# An antibody Fv against PTS lactose/cellobiose transporter subunit IIA

The binder covers a helical surface of a bacterial protein, the PTS lactose/cellobiose transporter subunit IIA. This surface mixes acidic side chains with a lysine, a histidine, several amides and nonpolar patches.

Target sequence: MNSPEYLEAIMGLIMYGGEAKGFASQAIRAAKEGRIDEAEQLLQDATASLNIAHKSQTQLLAKEASGESVELSLLMVHGQDHLMNALTFIDLAKEFVDLYKQIG

Starting heavy-chain and light-chain variable domains: VH: QVQLVQSGAEVKKPGSSVKVSCKASGGSLRRYAIHWVRQAPGQGLEWMGEIIPKVGLTDYNQRFKGRVTITADESTSTAYMELSSLRSEDTAVYYCAREPYITLAFYLDIWGQGTLVTVSS VL: DIVMTQTPLSLSVTPGQPASISCRSSQSLLDILGYTFLHWYLQKPGQSPQLLIYEVSKRASGVPDRFSGSGSGTDFTLKISRVEAEDVGVYYCMQGLASPWTFGQGTKLEIK

Modelled complex:
């Protein structure tokens, strides 16, 4: 159930999904304050963190596709929630940065 | 710009090991994954595996599991691929390639120049 | 493993004429986040592969607009509207959805 690889994948979802949201939130703040170059850099950092979280998910999906059983746990569900929330938040943050760039 | 520079060609005997290096210039490994792909003479491309240096996470093509080890040294921005128990069919050009984290589409945008490994009996 | 099948495996084209390469995957390349992990690479003679198209239809930096990609699900196409001498090489499709990442067999494009 809790092999080191499985736990590392779940921890990756949680940690890097949260990091992605943190960078995206900072990007919105920077854009709101007129620092568009910094905001765009922070969005790149957010996307890099999300990429790492996304790879943790695809590694779990690859195990299911290969016929390996992946046990469902509340921790795994929590990790998936972090990933999905971060994806949506980054997409919205990109739109906010674009908006501030246009009205600034 | 980012470049991937690989170590030079090697000639090996069956049963030995080879370790190929891949140095990334112009960037930190913390925002990239490094992949290894090989190409036997006159053949297509075969994915061997990857490493995400920021977290040390590796993934290997099952075909090579047990013989391939991929590592990275963030302080030198260098990734390594070691292939053990070499056979003549391992004669190939070995490429490292970078997966950027600017999208979620998982593709390889920058490739090294390739390292010819010849396994002769 | 996801099998990637390219057709044709070889293509000989008169300069200025269009070319089309098909790639079919053994399963859908769309993931649950809505990304499609189908990419195209060109390996020119004596060179490393280079990214040509990513995520089905997006051109990599510096790729001329005569290259276009299309498709969905399991069926994908690379088109060159007007083949030029510099387009010679082997074209590979690749899937990045599932480990192991897999390539098509390659399509060799030559000039008549």
């Amino acid at each position: 159930m809790n092999s080191p690889e499985y736990l590392e994948a779940i921890m990756g979802l949680i940690m890097y999904g949260g990091e992605a949201k943190g960078f995206a939130s900072q990007a919105i703040r920077a854009a709101k304050e007129g620092r568009i170059d910094e905001a765009e850099q922070l969005l790149q950092d957010a996307t890099a963190s999300l990429n790492i979280a996304h790879k943790s998910q695809t590694q779990l999906l690859a195990k299911e596709a290969s016929g390996e059983s992946v046990e469902l746990s509340l921790l795994m569900v929590h990790g998936q929630d972090h990933l999905m929330n971060a994806l949506t938040f980054i997409d919205l943050a990109k739109e906010f940065v674009d908006l501030y760039k246009q009205i600034g | 710009q980012v470049q991937l520079v690989q170590s030079g060609a090697e000639v090996k005997k069956p049963g030995s090991s080879v370790k190929v290096s891949c140095k990334a210039s112009g960037g930190s490994l913390r925002r990239y994954a490094i992949h290894w792909v090989r190409q036997a003479p006159g053949q297509g491309l075969e994915w061997m595996g990857e490493i995400i240096p920021k977290v040390g996470l590796t993934d290997y093509n099952q075909r090579f599991k047990g013989r391939v080890t991929i590592t990275a040294d963030e302080s030198t921005s260098t990734a390594y691929m070691e292939l053990s128990s070499l056979r003549s069919e391992d004669t190939a050009v070995y490429y490292c390639a970078r997966e950027p984290y600017i999208t979620l589409a998982f593709y390889l945008d920058i490739w090294g120049q390739g390292t010819l490994v010849t396994v002769s009996s | 493993d996801i099998v990637m099948t390219q057709t044709p495996l070889s293509l000989s084209v008169t300069p200025g004429q269009p070319a089309s390469i098909s790639c079919r995957s053994s399963q859908s390349l769309l993931d649950i986040l809505g990304y499609t992990f189908l990419h195209w690479y060109l390996q020119k003679p004596g060179q490393s592969p280079q990214l040509l198209i990513y995520e089905v239809s997006k051109r990599a930096s510096g790729v001329p607009d005569r290259f276009s990609g299309s498709g969905s699900g399991t069926d994908f196409t690379l088109k060159i509207s007007r083949v030029e001498a510099e387009d010679v090489g082997v074209y590979y499709c690749m899937q990045g959805l599932a480990s192991p990442w897999t390539f098509g067999q390659g399509t060799k494009l030559e000039i008549k």

Residues are numbered sequentially along each chain, not by an antibody scheme. All structures and changes in binding are computed, not measured. Each variant is built on the current lead, the best design so far, which is initially the starting Fv.

## Heavy-chain loops around target Glu19 and Asn51

Applied to the starting design, heavy-chain lysine 54 to threonine is predicted to disfavor binding. Lys54, in CDR-H2, forms a salt bridge with target Glu19. Short, neutral threonine cannot replace that charge pair, a likely explanation, although the variant cannot be placed reliably on the target.

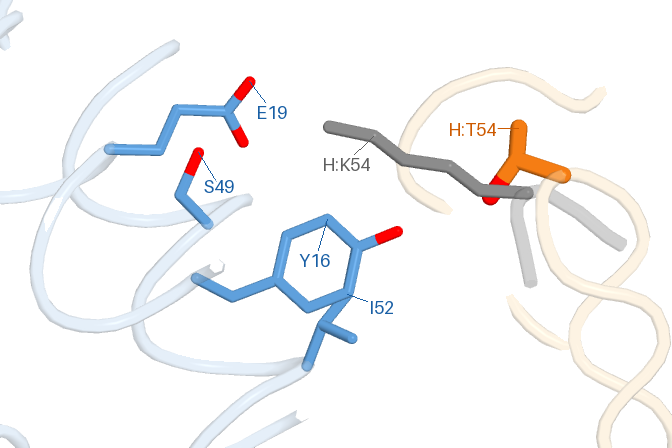
Heavy-chain lysine 54 (gray) to threonine (orange), overlaid on the earlier pose, with target Tyr16, Glu19, Ser49 and Ile52 (blue). Dashes in these pictures mark polar contacts in a single prediction; the text follows the consensus of the predictions, so the two can differ.

Heavy-chain leucine 104 to serine renders the binder neither more nor less potent in the prediction. Leu104, in CDR-H3, rests against target Leu50 and Asn51, while serine makes no lasting contact. Heavy-chain Tyr101 and Ala105 gain contacts with that asparagine, which may compensate. Leucine stays.

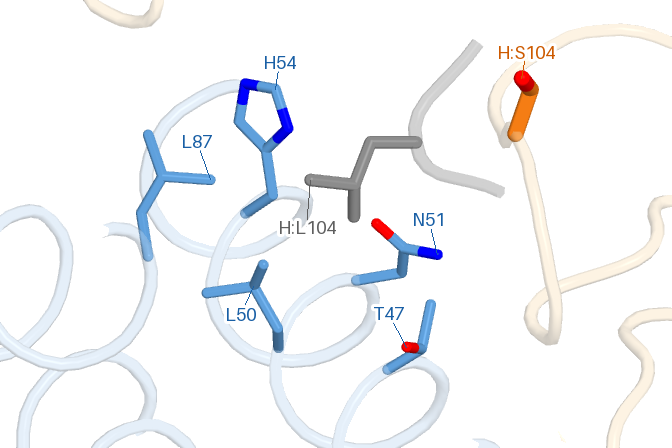
Heavy-chain leucine 104 to serine, beside target Thr47, Leu50 and Asn51.

The computed verdict on heavy-chain tyrosine 101 to leucine is improved binding, and this variant becomes the current lead. Both side chains lie against target Ala48 and Asn51, but Leu101 adds a backbone hydrogen bond to Asn51. Heavy-chain Arg31 and Ile102 and light-chain Gln27 also gain contacts, suggesting that the smaller residue lets the Fv settle more snugly.

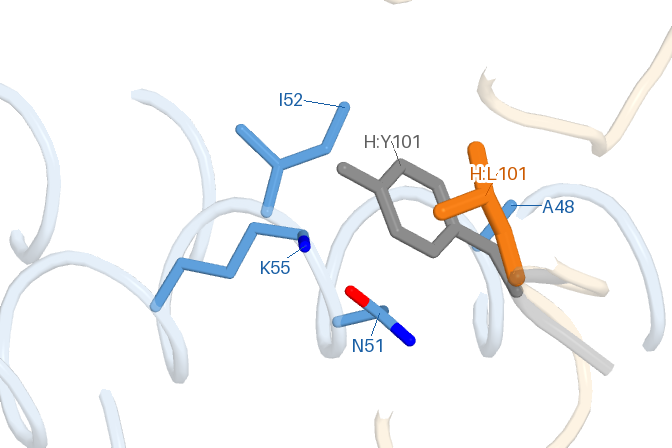
Heavy-chain tyrosine 101 to leucine, beside target Ala48 and Asn51.

## The CDR-H2 side of the interface

The thing to know about heavy-chain aspartate 59 to leucine is that it leaves the modelled interaction about the same. Aspartate only grazes target Gln59, and leucine finds no stable partner, so neither appears to contribute much. The substitution is not kept.

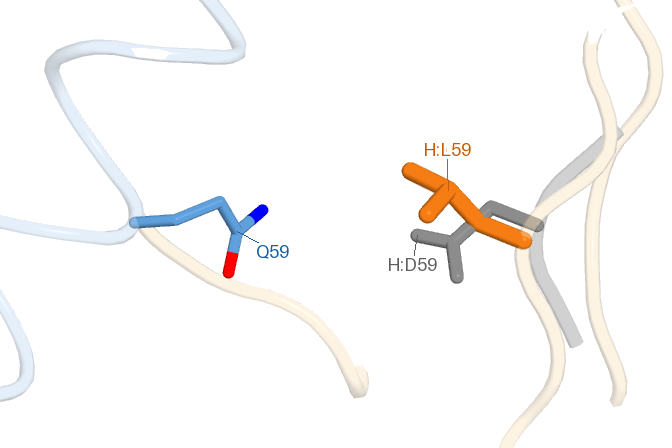
Heavy-chain aspartate 59 to leucine, near target Gln59.

Heavy-chain leucine 57 to phenylalanine is judged inconsequential for predicted binding. Leucine leans on target Tyr16, whereas the ring merely brushes target Lys55. The tyrosine contact seems dispensable from this position, and the lead is unchanged.

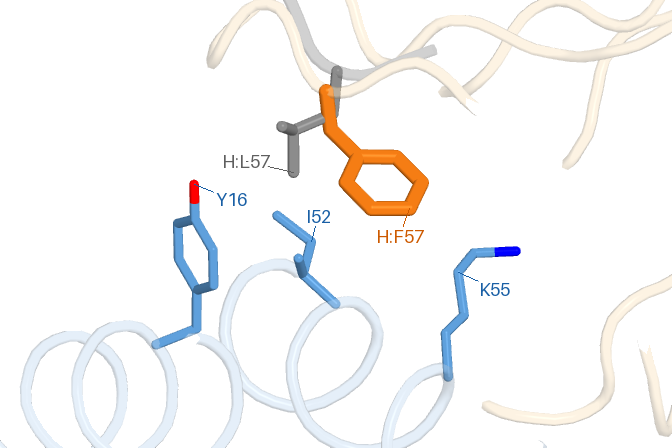
Heavy-chain leucine 57 to phenylalanine, with target Tyr16, Ile52 and Lys55.

Next to the current lead, the heavy-chain lysine 54 to arginine variant is predicted to bind far better, and it takes over. In the outgoing lead, Lys54 no longer bridges to target Glu19 and only skims target Phe23, Asp45 and Ser49. Arginine makes that salt bridge and hydrogen-bonds to Ser49, while heavy-chain Val55 meets target Tyr16. Its longer reach and broad guanidinium group probably let it hold both polar partners at once.

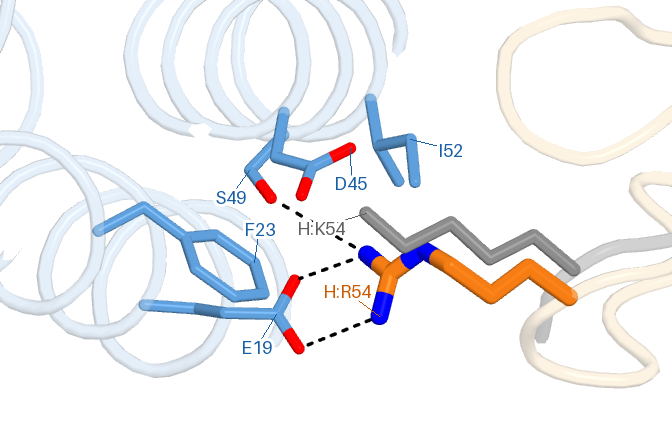
Heavy-chain lysine 54 to arginine, with target Glu19, Phe23, Asp45 and Ser49.

## Loops along the target helix bearing Asn51

Applied together, heavy-chain leucine 104 to asparagine and light-chain serine 99 to glutamine are predicted to be binding-neutral. Asn104 gives up leucine's packing against target Thr47, Leu50 and Asn51. In CDR-L3, Gln99 lies against target Gln59 where serine made a backbone hydrogen bond. The effects could be small or could cancel, and neither substitution is kept.

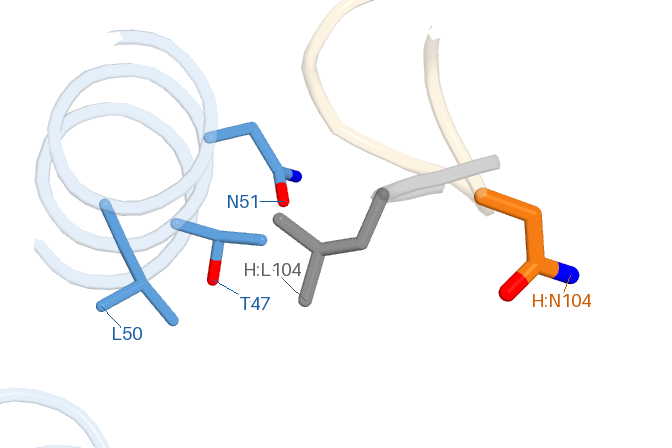
Heavy-chain leucine 104 to asparagine, with target Thr47, Leu50 and Asn51.

Heavy-chain phenylalanine 106 to histidine leaves the binder's expected potency about where it was. Phenylalanine spans target Asn51, His54, Lys55 and Thr58. Histidine hydrogen-bonds to the first two and still touches the others, so polar bonds plausibly offset lost packing. Phe106 remains.

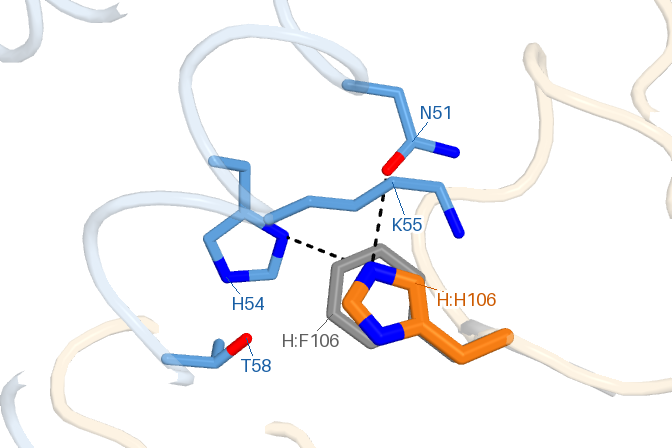
Heavy-chain phenylalanine 106 to histidine, with target Asn51, His54, Lys55 and Thr58.

The verdict on heavy-chain arginine 54 to proline is reduced binding in the model. The links to target Glu19 and Ser49 vanish, and proline holds nothing in their place. Like threonine, it lacks the length and positive charge this site seems to reward.

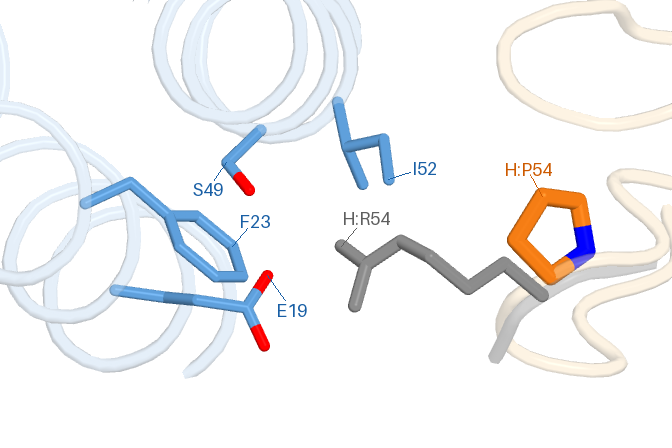
Heavy-chain arginine 54 to proline, near target Glu19 and Ser49.

What matters about heavy-chain leucine 101 to asparagine is that it greatly weakens the predicted interaction. Its own contacts do not explain this, since asparagine keeps the packing against target Ala48 and Asn51 and the backbone hydrogen bond. Burying a polar amide may be costly. Elsewhere, heavy-chain Ile102 loses target Gln44, and light-chain Ser99 loses its bond to target Gln59.

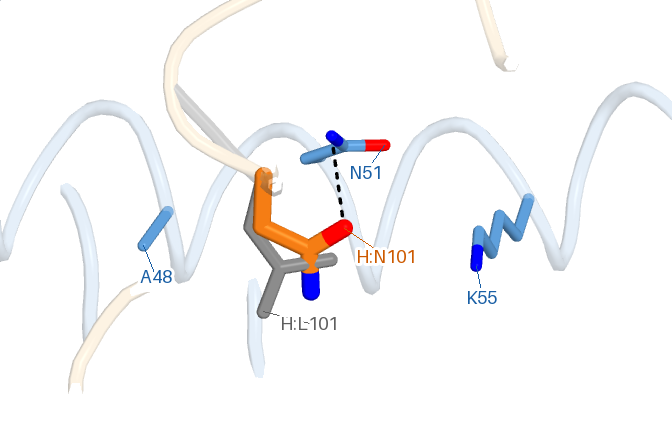
Heavy-chain leucine 101 to asparagine, with target Ala48, Asn51 and Lys55.

## The flanks: CDR-L1, CDR-H1 and CDR-L3

Light-chain leucine 33 to threonine comes out as detrimental to computed binding. Leu33, in CDR-L1, touches target His54 and Met84, while threonine reaches only the histidine. Lost nonpolar contact with methionine is a likely cause, and light-chain Ile32, Tyr35 and Ser99 shed contacts too.

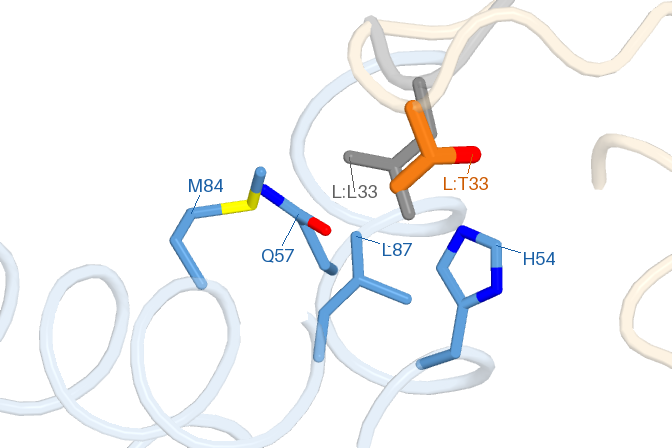
Light-chain leucine 33 to threonine, with target His54, Gln57, Met84 and Leu87.

Compared with the current lead, the heavy-chain arginine 30 to asparagine variant is expected to bind worse. Arg30, in CDR-H1, forms a salt bridge with target Asp45, whereas the shorter, neutral amide has no consistent partner. This acidic spot also appears to favor a positive charge.

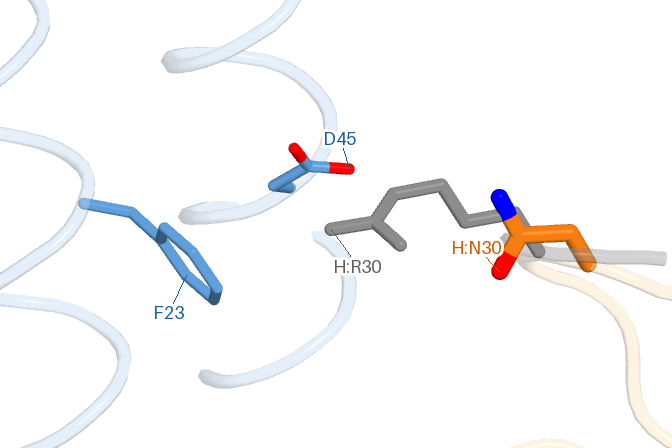
Heavy-chain arginine 30 to asparagine, near target Phe23 and Asp45.

Applied to the current lead, light-chain alanine 98 to histidine disfavors predicted binding. Alanine scarcely reaches the target, while histidine presses against target Leu61 and Ala62 and hydrogen-bonds to the latter's backbone. However, light-chain Gln27 and Ser99 lose their hydrogen bonds to target Ala62 and Gln59. The added bulk may cost its neighbors more than it gains.

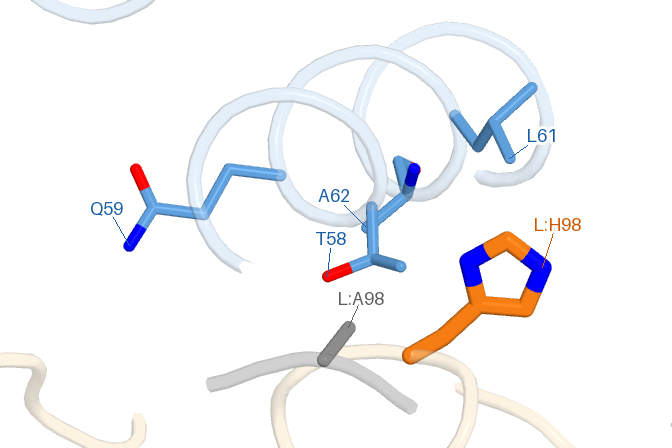
Light-chain alanine 98 to histidine, with target Thr58, Gln59, Leu61 and Ala62.

Together, light-chain isoleucine 32 to leucine and serine 99 to glycine render the binder more potent in the prediction, and both enter the lead. Leu32 keeps isoleucine's contact with target Gln57 and adds target Leu61. Gly99 preserves the backbone hydrogen bond to target Gln59, though heavy-chain Glu50 loses its salt bridge with target Lys55. Leucine's shape or glycine's flexibility could help, but neither is tested alone.

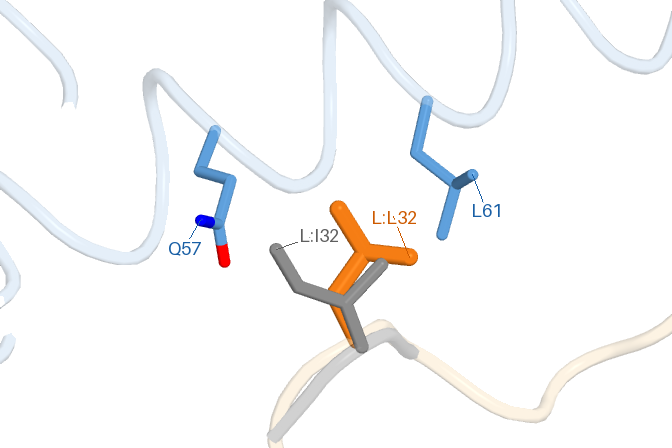
Light-chain isoleucine 32 to leucine, beside target Gln57 and Leu61.

## Around target Gln44 and His54

For heavy-chain isoleucine 102 to aspartate, the modelled verdict is essentially unchanged binding. Isoleucine sits against target Gln44, which aspartate only brushes, and heavy-chain Leu101 loses its backbone hydrogen bond. New contacts from heavy-chain Leu104 and light-chain Gln27 may balance these losses. Ile102 is retained.

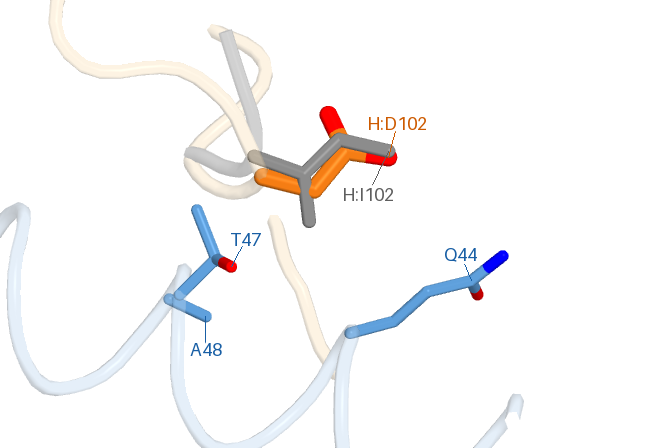
Heavy-chain isoleucine 102 to aspartate, with target Gln44, Thr47 and Ala48.

The point about light-chain aspartate 31 to asparagine is that it weakens the computed interaction. Both residues hydrogen-bond to target His54, but asparagine loses the contact with target Thr58. Since their shapes are so similar, the charged carboxylate may also be the better partner for histidine.

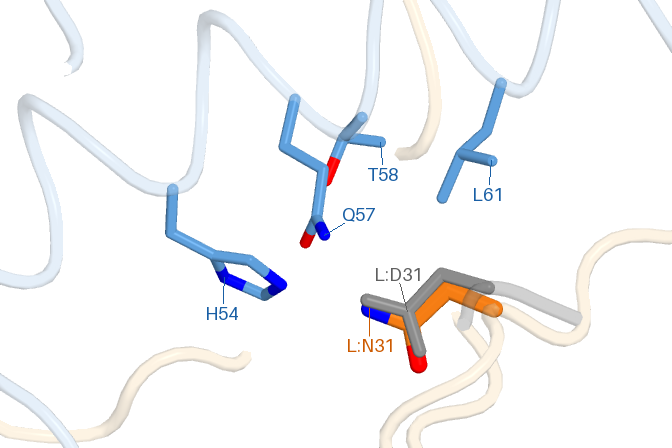
Light-chain aspartate 31 to asparagine, beside target His54 and Thr58.

Next to the current lead, the light-chain aspartate 31 to threonine variant is predicted to bind worse. Threonine keeps the contact with target Thr58 but drops the hydrogen bond to target His54. Of the three residues, only aspartate supplies both contacts and a negative charge, which may explain its advantage.

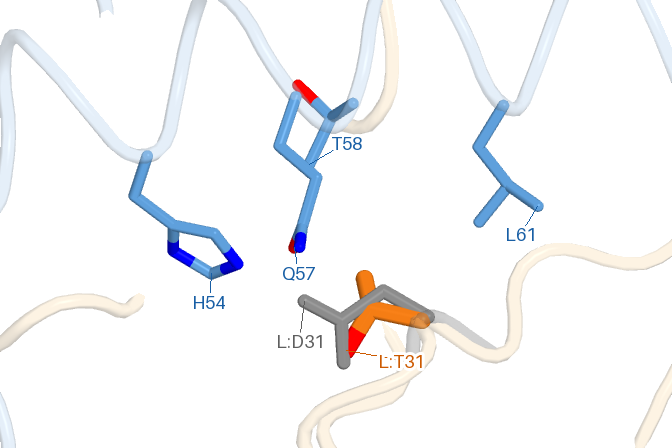
Light-chain aspartate 31 to threonine, beside target His54 and Thr58.

## The whole interface

The best design carries heavy-chain lysine 54 to arginine and tyrosine 101 to leucine, plus light-chain isoleucine 32 to leucine and serine 99 to glycine. It is predicted to bind far better than the start, and its interface is modelled with confidence.

Its sequences: VH: QVQLVQSGAEVKKPGSSVKVSCKASGGSLRRYAIHWVRQAPGQGLEWMGEIIPRVGLTDYNQRFKGRVTITADESTSTAYMELSSLRSEDTAVYYCAREPLITLAFYLDIWGQGTLVTVSS VL: DIVMTQTPLSLSVTPGQPASISCRSSQSLLDLLGYTFLHWYLQKPGQSPQLLIYEVSKRASGVPDRFSGSGSGTDFTLKISRVEAEDVGVYYCMQGLAGPWTFGQGTKLEIK

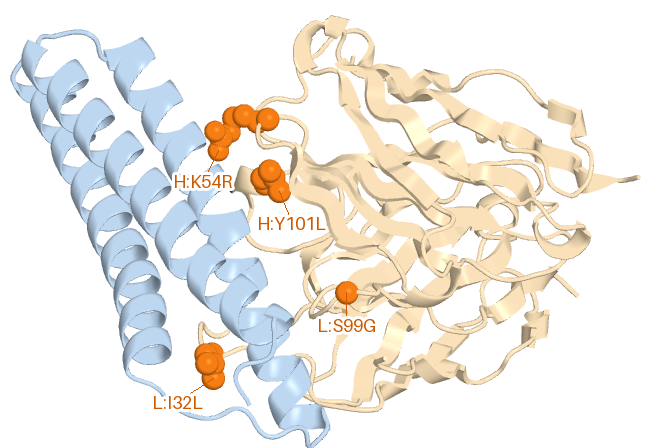
The final complex, with the target pale blue, the binder pale orange and side chains that differ from the start as orange spheres.

On the heavy chain, the predictions favor long, positive side chains facing the target's acids: Arg54 for target Glu19 and nearby Ser49, and Arg30 for target Asp45. At heavy-chain 101, over target Ala48 and Asn51, they prefer medium-sized, nonpolar leucine to tyrosine, and strongly to asparagine. Heavy-chain 57, 59, 102, 104 and 106 tolerate the substitutions tried without benefiting.

On the light chain, they favor acidic Asp31 and nonpolar Leu33 around target His54, Leu32 and Gly99 as a pair, and a small residue at 98. They argue against removing the favored charges, putting small polar residues at heavy-chain 101 or light-chain 33, and adding bulk that gains contacts at the expense of neighboring hydrogen bonds.